Biochemist: The target is a DUF448 domain-containing protein from Actinomycetes: MFKGAKMGAIRRCLGCRESDAVENLLRCVAKENRVVVDGKAKETGRGAWVHLNFECLSLSLTRRAWSRALKQGSQLDCSELNDLSRSPDLAKNRLNG

The starting antibody Fv, numbered sequentially along each chain, is: VH: EVQLVESGGGLVQPGGSLRLSCATSGFTFSDYAMSWVRQPPGKALEWLGFIRKKENGFTTEYSASVKGRFSISRDNSQSILYLQMNTLRAEDSATYYCAREKGNLGAMEYWGQGTSVTVSS VL: DIVMTQSPSSLAVSAGEKVTMSCKSSQSSGSGILAALLLAWYQQKPGQSPKLLIYWSWAQYSGVPDRFTGSGSGTDFTLTINGVQAEDLAVYYCKQNRGPQTFGGGTKLELK

Predicted structure:
Amino acid sequence: MFKGAKMGAIRRCLGCRESDAVENLLRCVAKENRVVVDGKAKETGRGAWVHLNFECLSLSLTRRAWSRALKQGSQLDCSELNDLSRSPDLAKNRLNG
Amino acid sequence: EVQLVESGGGLVQPGGSLRLSCATSGFTFSDYAMSWVRQPPGKALEWLGFIRKKENGFTTEYSASVKGRFSISRDNSQSILYLQMNTLRAEDSATYYCAREKGNLGAMEYWGQGTSVTVSS
Amino acid sequence: DIVMTQSPSSLAVSAGEKVTMSCKSSQSSGSGILAALLLAWYQQKPGQSPKLLIYWSWAQYSGVPDRFTGSGSGTDFTLTINGVQAEDLAVYYCKQNRGPQTFGGGTKLELK
């Protein structure tokens, strides 16, 4: 039965640069000069993906990685992802109260 | 293929003890946090606690309803999750499930079939 | 503990109808997008174990039909079934993952 399980699309994490199934990655898009999480998976335009952990988010926030990945000519506001990366739930790569 | 199989349920008197097991296969057990969830007949699901994965030191957390009476442990060499239940009460009667958590933010991706526990005089 | 309140507690609809059910938390489980990422929906058919349906409040788990969509933020989350089918008869639970983790009371879906 697992051999017949549908395999989702594979994308490369912008942080660690390892490939993974999209179900394990957070999709982000450029919207109004900001990098935003694509919470409906329906946002049009180019997307890029990152693992939802401190290390990968932090690596993705270096220089202009998101601007390059999303084919934007200007530096994007990454504050949403930066705030997420600093969350106590992710700062220690843990989700436990 | 990921499999989770609970066992060890049964009839027990109030104040008694019971140990449930969850045999796992098809994945690297120590890489995943594992939860216990129960469901009294005809009622909602209730999270009981979890045990963290190797990366997070195998530490545990519990719901207030069972803290101090239940303990969760894991045998990573045999890939078995345990729930030790002490000082059992009638309200602990339920189907008990084990579940494997998905990623860091804890959705319960795989569930066992459940094992029934009845606490009755 | 964060209390998860689901409404309605039950509803009956005809096949093909659109169904919307609510899950509200007593407080946000996290700031910004984190609250949405900590929310999941589960389906439990009669006599079966629960199954993961939606994770991160909006992401369909593998094998979940497109008619199931999730949305929400902060304290307010919604599960929608666009065109209910007979196999969708189940109880639907939301759960927030900020420890201690808590389930809602469930919404029972019935067909007329």

Structural biologist: All structures and interface effects here are computed predictions rather than measurements.

Biochemist: What happens with L: leucine 34 to tyrosine and L: tryptophan 58 to leucine?

Structural biologist: Predicted affinity decreases sharply. Originally, L:Leu34 in CDR-L1 rests against target Leu84 and Asp89, and L:Trp58 in CDR-L2 against target Val37 and Gly39. The variant has no reliable pose, so disrupted packing is only an inference.

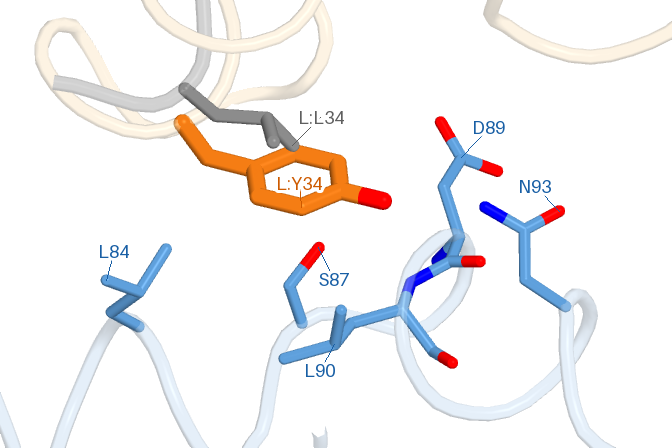
L: leucine 34 to tyrosine, with the old side chain gray, the new orange, and target residues including Leu84 and Asp89 blue. The close-ups each come from a single predicted structure, whose polar contacts are dashed; some don't hold up in repeat predictions, and the text doesn't count them.

Biochemist: And H: lysine 102 to methionine with H: leucine 105 to glycine?

Structural biologist: Predicted affinity is about unchanged. CDR-H3 gives up hydrogen bonds to target Glu23 and Asn24 and most of its packing against target Leu52 and Leu95. The contacts don't explain this tolerance.

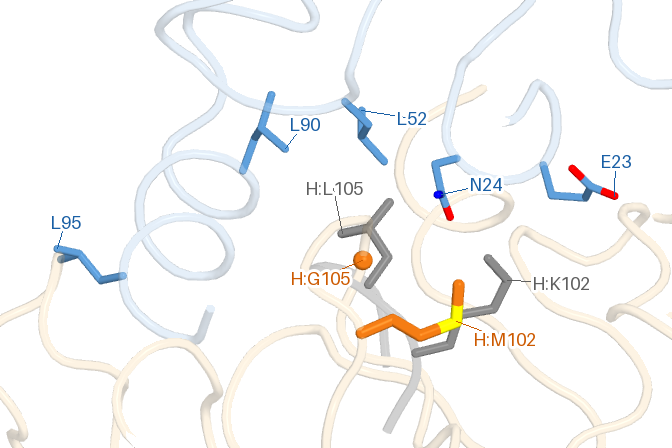
H: lysine 102 to methionine and H: leucine 105 to glycine, with target Glu23, Asn24, Leu52 and Leu95.

Biochemist: What about H: glutamate 55 to alanine and H: glutamate 101 to serine?

Structural biologist: The modelled interface holds level. Neither glutamate had a steady partner. H:Ser101 and the H:Gly106 backbone now hydrogen-bond to target Asn96, without evident benefit.

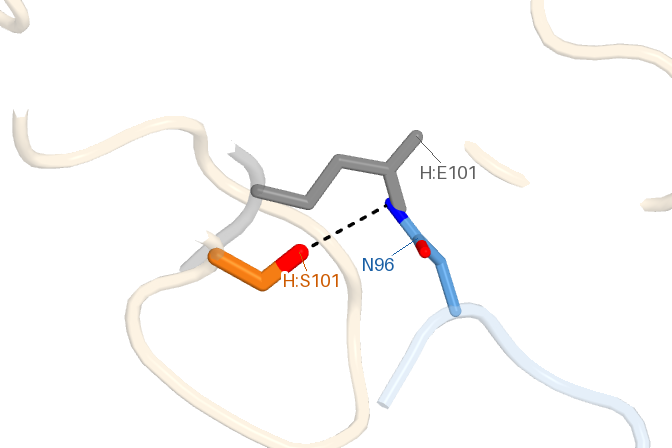
H: glutamate 101 to serine, with target Asn96.

Biochemist: H: asparagine 56 to arginine, with L: isoleucine 33 to leucine?

Structural biologist: It roughly ties in silico, so the baseline stays. Where asparagine only grazed the target, the longer H:Arg56 hydrogen-bonds to target Asn93 and Gly97. L:Leu33 keeps target Val37 and Leu84 and adds Glu80.

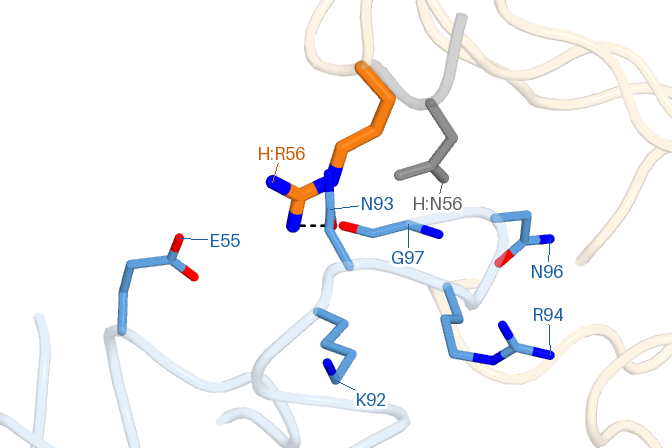
H: asparagine 56 to arginine, with target Asn93 and Gly97.

Biochemist: How about H: arginine 52 to glutamine, H: asparagine 56 to tyrosine and H: lysine 102 to leucine?

Structural biologist: This variant underperforms in silico. It replaces H:Arg52, which lay against target Arg94, and the hydrogen-bonding amine of H:Lys102. Its placement is too uncertain to reveal the cause.

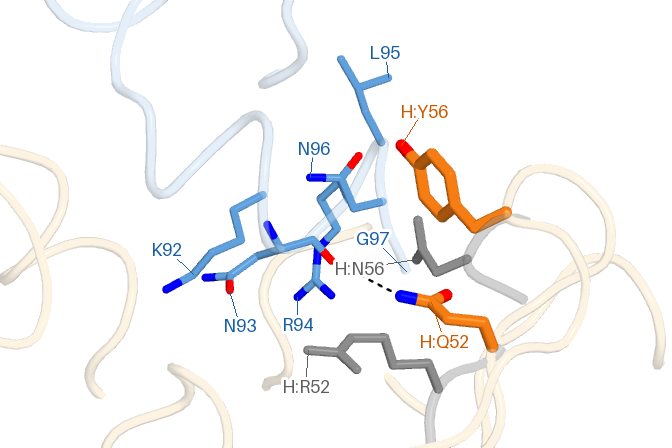
H: arginine 52 to glutamine and H: asparagine 56 to tyrosine, with target Lys92 through Gly97.

Biochemist: And H: asparagine 56 to tyrosine with H: glycine 103 to lysine?

Structural biologist: Predicted affinity increases, and both mutations enter the baseline. H:Tyr56 in CDR-H2 packs against target Lys92 and Asn93, which asparagine only brushed, while H:Lys103 skims target Gly97. The broad ring plausibly helps, though its effect isn't isolated.

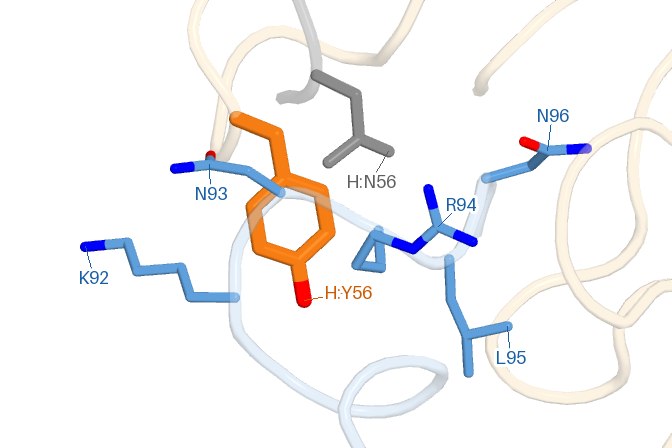
H: asparagine 56 to tyrosine, with target Lys92 and Asn93.

Biochemist: What of H: arginine 52 to lysine, H: lysine 103 to leucine and L: leucine 37 to phenylalanine?

Structural biologist: The modelled interface deteriorates badly. H:Arg52 had hydrogen-bonded to the target backbone at Asn93 and Arg94, and L:Leu37 sat against target Leu52 and Leu84. Phenylalanine might crowd that patch, but no dependable pose shows it.

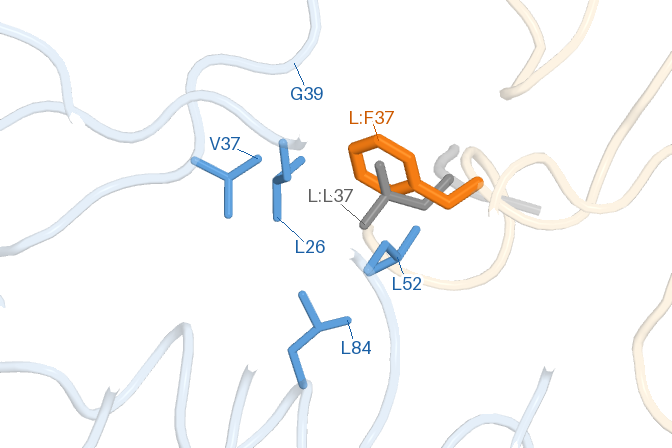
L: leucine 37 to phenylalanine, with target Leu52 and Leu84.

Biochemist: H: tyrosine 56 to aspartate, L: leucine 38 to tyrosine and L: glycine 99 to serine?

Structural biologist: Predicted affinity decreases. The short H:Asp56 loses the ring's packing on target Lys92 and Asn93, which may contribute. L:Tyr38 still meets target Asp89, while L:Ser99 loses glycine's faint contacts.

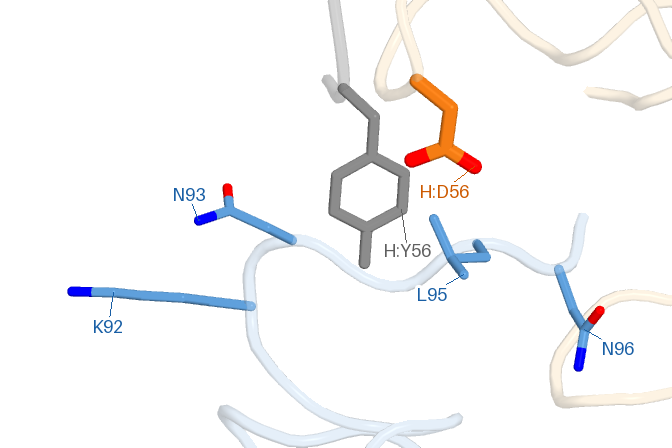
H: tyrosine 56 to aspartate, with target Lys92 and Asn93.

Biochemist: How do L: leucine 34 to serine and L: tyrosine 55 to isoleucine fare?

Structural biologist: They underperform heavily in silico. The pose is unresolved, but serine offers target Leu84 little hydrophobic surface, and isoleucine cannot reproduce the hydrogen bond from framework L:Tyr55 to the target Glu23 backbone.

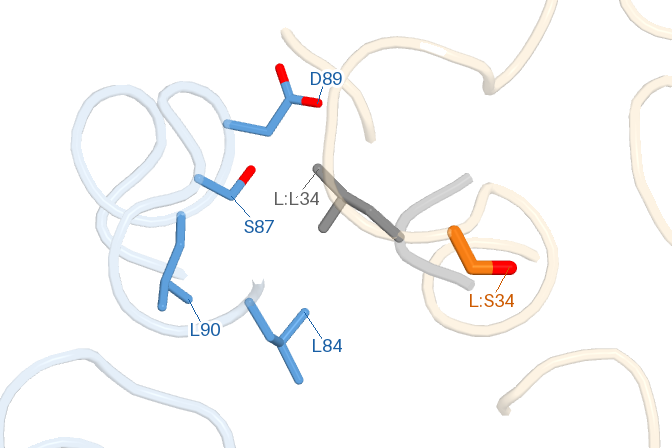
L: leucine 34 to serine, with target Leu84 and Asp89.

Biochemist: What about H: arginine 52 to asparagine, H: asparagine 104 to tyrosine and L: isoleucine 33 to leucine?

Structural biologist: The modelled interface improves, and all three join the baseline. In a shifted pose, H:Tyr104 packs against target Asn24, His51, Leu52 and Asn53, where asparagine made only glancing contact. That may outweigh the backbone hydrogen bonds lost with H:Arg52. L:Leu33 keeps isoleucine's partners.

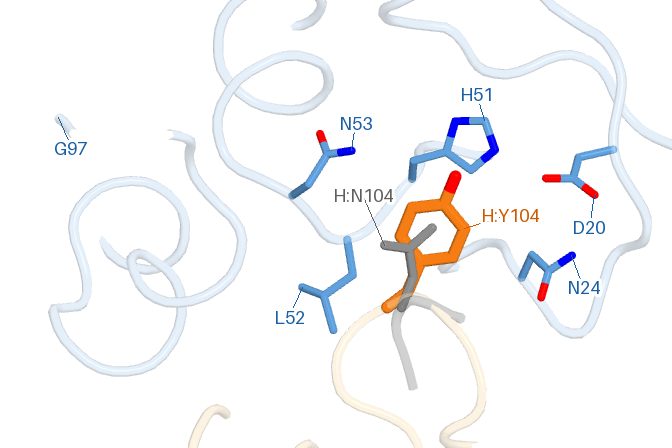
H: asparagine 104 to tyrosine, with target Asn24, His51, Leu52 and Asn53.

Biochemist: And H: tyrosine 104 to asparagine with H: leucine 105 to asparagine?

Structural biologist: Predicted affinity decreases. H:Asn104 keeps target His51 and hydrogen-bonds to Asn53 but covers less surface, while H:Asn105 loses target Leu52 and Leu90. Small amides seem a poor exchange for that combined packing.

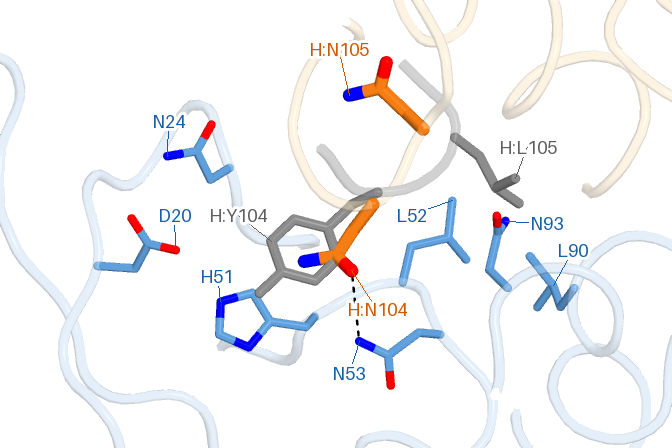
H: tyrosine 104 and H: leucine 105 each to asparagine, with target His51, Leu52, Asn53 and Leu90.

Biochemist: L: tyrosine 55 to tryptophan, with L: glutamine 60 to arginine?

Structural biologist: The modelled interface deteriorates markedly. L:Trp55 lies against target Glu23 and Asn24 but loses tyrosine's backbone hydrogen bond, suggesting that bulk cannot replace the hydroxyl. H:Tyr104 also leaves target Asn24, and L:Arg60 finds no steady partner.

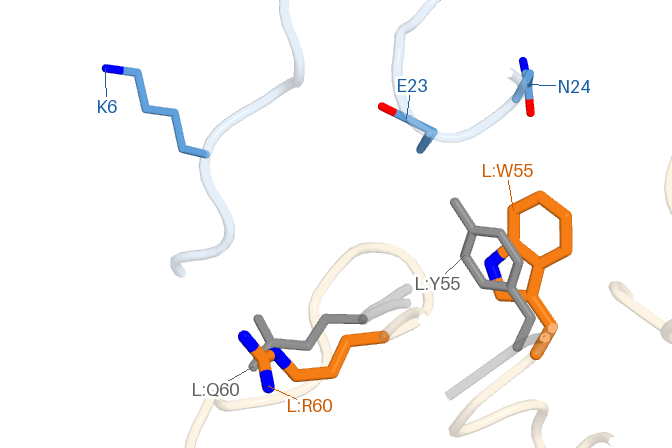
L: tyrosine 55 to tryptophan and L: glutamine 60 to arginine, with target Lys6, Glu23 and Asn24.

Biochemist: What of H: tyrosine 56 to arginine, H: lysine 102 to glycine and L: tyrosine 55 to glutamate?

Structural biologist: Predicted affinity decreases steeply. H:Lys102 and L:Tyr55 both hydrogen-bonded to target Glu23, and H:Tyr56 rested on target Asn93. The new glutamate might repel target Glu23, though no trustworthy pose emerges.

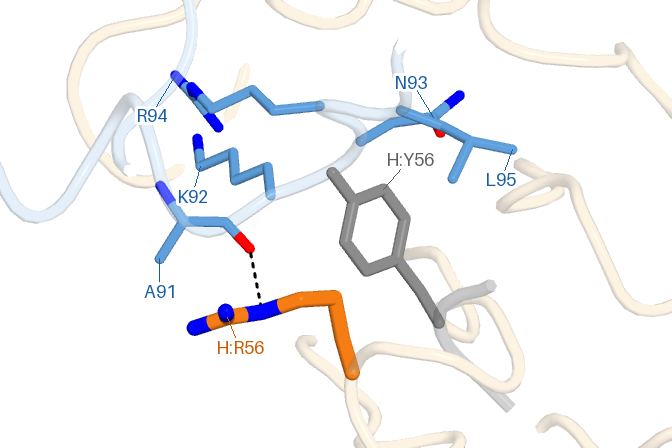
H: tyrosine 56 to arginine, with target Lys92, Asn93 and Arg94.

Biochemist: And L: tryptophan 58 to glutamine with L: serine 62 to lysine?

Structural biologist: The pair underperforms in silico. The pose shifts, and L:Gln58 lacks tryptophan's packing on target Leu26 and Val37 and its hydrogen bond to Gly39. A new salt bridge from L:Lys62 to target Glu23 apparently cannot compensate.

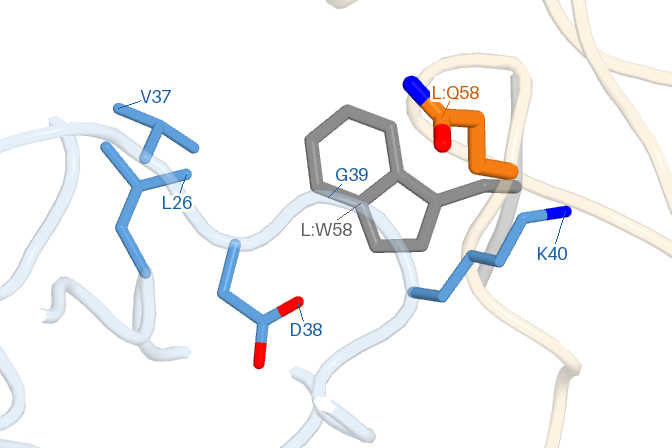
L: tryptophan 58 to glutamine, with target Leu26, Val37, Gly39 and Lys40.

Biochemist: How about H: glycine 106 to arginine and L: serine 31 to asparagine?

Structural biologist: This variant outperforms in silico and becomes the baseline. Neither old residue had steady contacts. H:Arg106 now packs on target Leu95 and hydrogen-bonds to the Asp89 and Leu95 backbones, perhaps offsetting the like charge of nearby target Arg94. L:Asn31 only brushes target Asp83 and Leu84. The pose moves too, bringing H:Tyr56 onto target Glu55 while shedding some packing elsewhere.

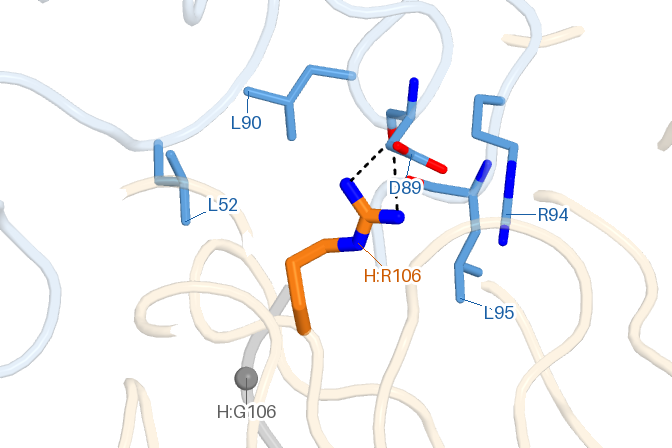
H: glycine 106 to arginine, with target Asp89, Arg94 and Leu95.

Biochemist: H: lysine 53 to arginine, with H: lysine 102 to leucine?

Structural biologist: Predicted affinity decreases. Both positions make only marginal contact before and after, so the contacts leave this unexplained.

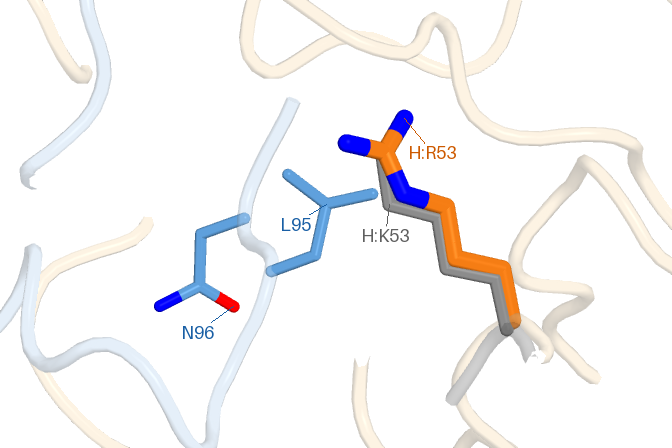
H: lysine 53 to arginine, with target Leu95 and Asn96.

Biochemist: And H: lysine 102 to leucine with L: glycine 99 to asparagine?

Structural biologist: The modelled interface deteriorates severely. In CDR-L3, the L:Gly99 backbone hydrogen-bonded to target Asp89 and Arg94. Asparagine loses both bonds, and heavy-chain packing recedes too. A side chain may obstruct the close approach that glycine allows.

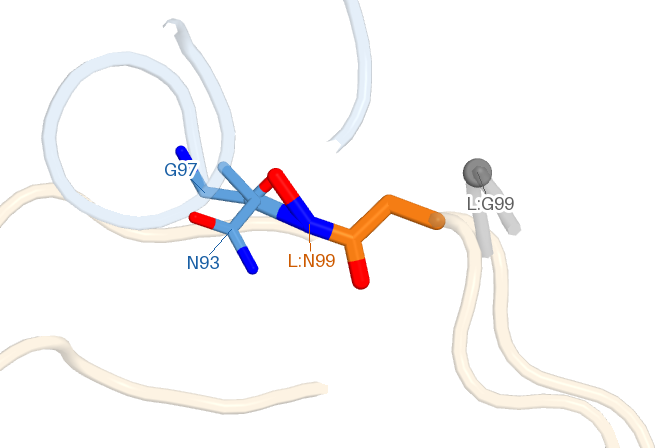
L: glycine 99 to asparagine, with the old binder laid onto the new pose and target Asn93 and Gly97 drawn.

Biochemist: What about H: lysine 53 to arginine, H: lysine 102 to leucine and H: glutamate 109 to asparagine?

Structural biologist: It underperforms in silico. These previously peripheral positions gain contacts: H:Arg53 meets target Gly97, while H:Leu102 and H:Asn109 engage target Glu23. However, the shifted pose separates H:Phe50 from target Leu95 and breaks the hydrogen bond between H:Tyr56 and target Glu55, possibly a greater cost.

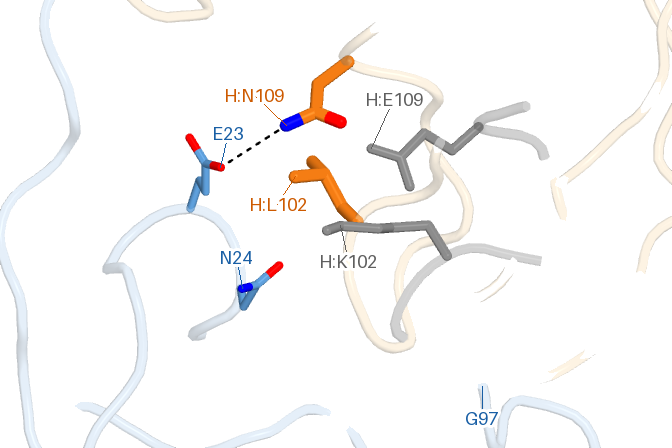
H: lysine 102 to leucine and H: glutamate 109 to asparagine, with target Glu23, Asn24 and Gly97.

Biochemist: Which design comes out best?

Structural biologist: The one carrying H:Asn52, H:Tyr56, H:Lys103, H:Tyr104, H:Arg106, L:Asn31 and L:Leu33. It far outperforms the start in silico, with a confidently modelled interface: VH: EVQLVESGGGLVQPGGSLRLSCATSGFTFSDYAMSWVRQPPGKALEWLGFINKKEYGFTTEYSASVKGRFSISRDNSQSILYLQMNTLRAEDSATYYCAREKKYLRAMEYWGQGTSVTVSS VL: DIVMTQSPSSLAVSAGEKVTMSCKSSQSSGNGLLAALLLAWYQQKPGQSPKLLIYWSWAQYSGVPDRFTGSGSGTDFTLTINGVQAEDLAVYYCKQNRGPQTFGGGTKLELK

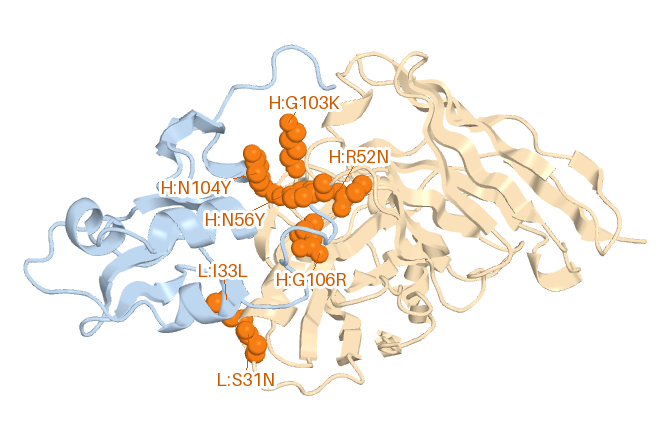
The final complex, with the target pale blue, the binder pale orange and side chains differing from the start as orange spheres.

Biochemist: So what does this target want from a binder?

Structural biologist: The predictions favor light-chain hydrophobic packing: leucines at L:33, L:34 and L:37 around target Leu84, L:Trp56 against target Leu25, Leu26 and Leu52, and L:Trp58 over target Gly39 and Lys40. Polar anchors accompany it, with L:Tyr55 bonding to the target Glu23 backbone, L:Arg98 pairing with target Asp89, and H:Glu61 with target Arg94.

On the heavy chain, they favor tyrosines at H:56, against target Glu55 and Lys92, and H:104, against target His51 and Asn53, plus an arginine at H:106 that reaches the target backbone.

They disfavor variants that replace L:Leu34, L:Tyr55 or L:Trp58, enlarge L:Leu37, add a side chain at L:Gly99, or put leucine at H:102. Because mutations always come in combinations here, each individual preference remains an inference.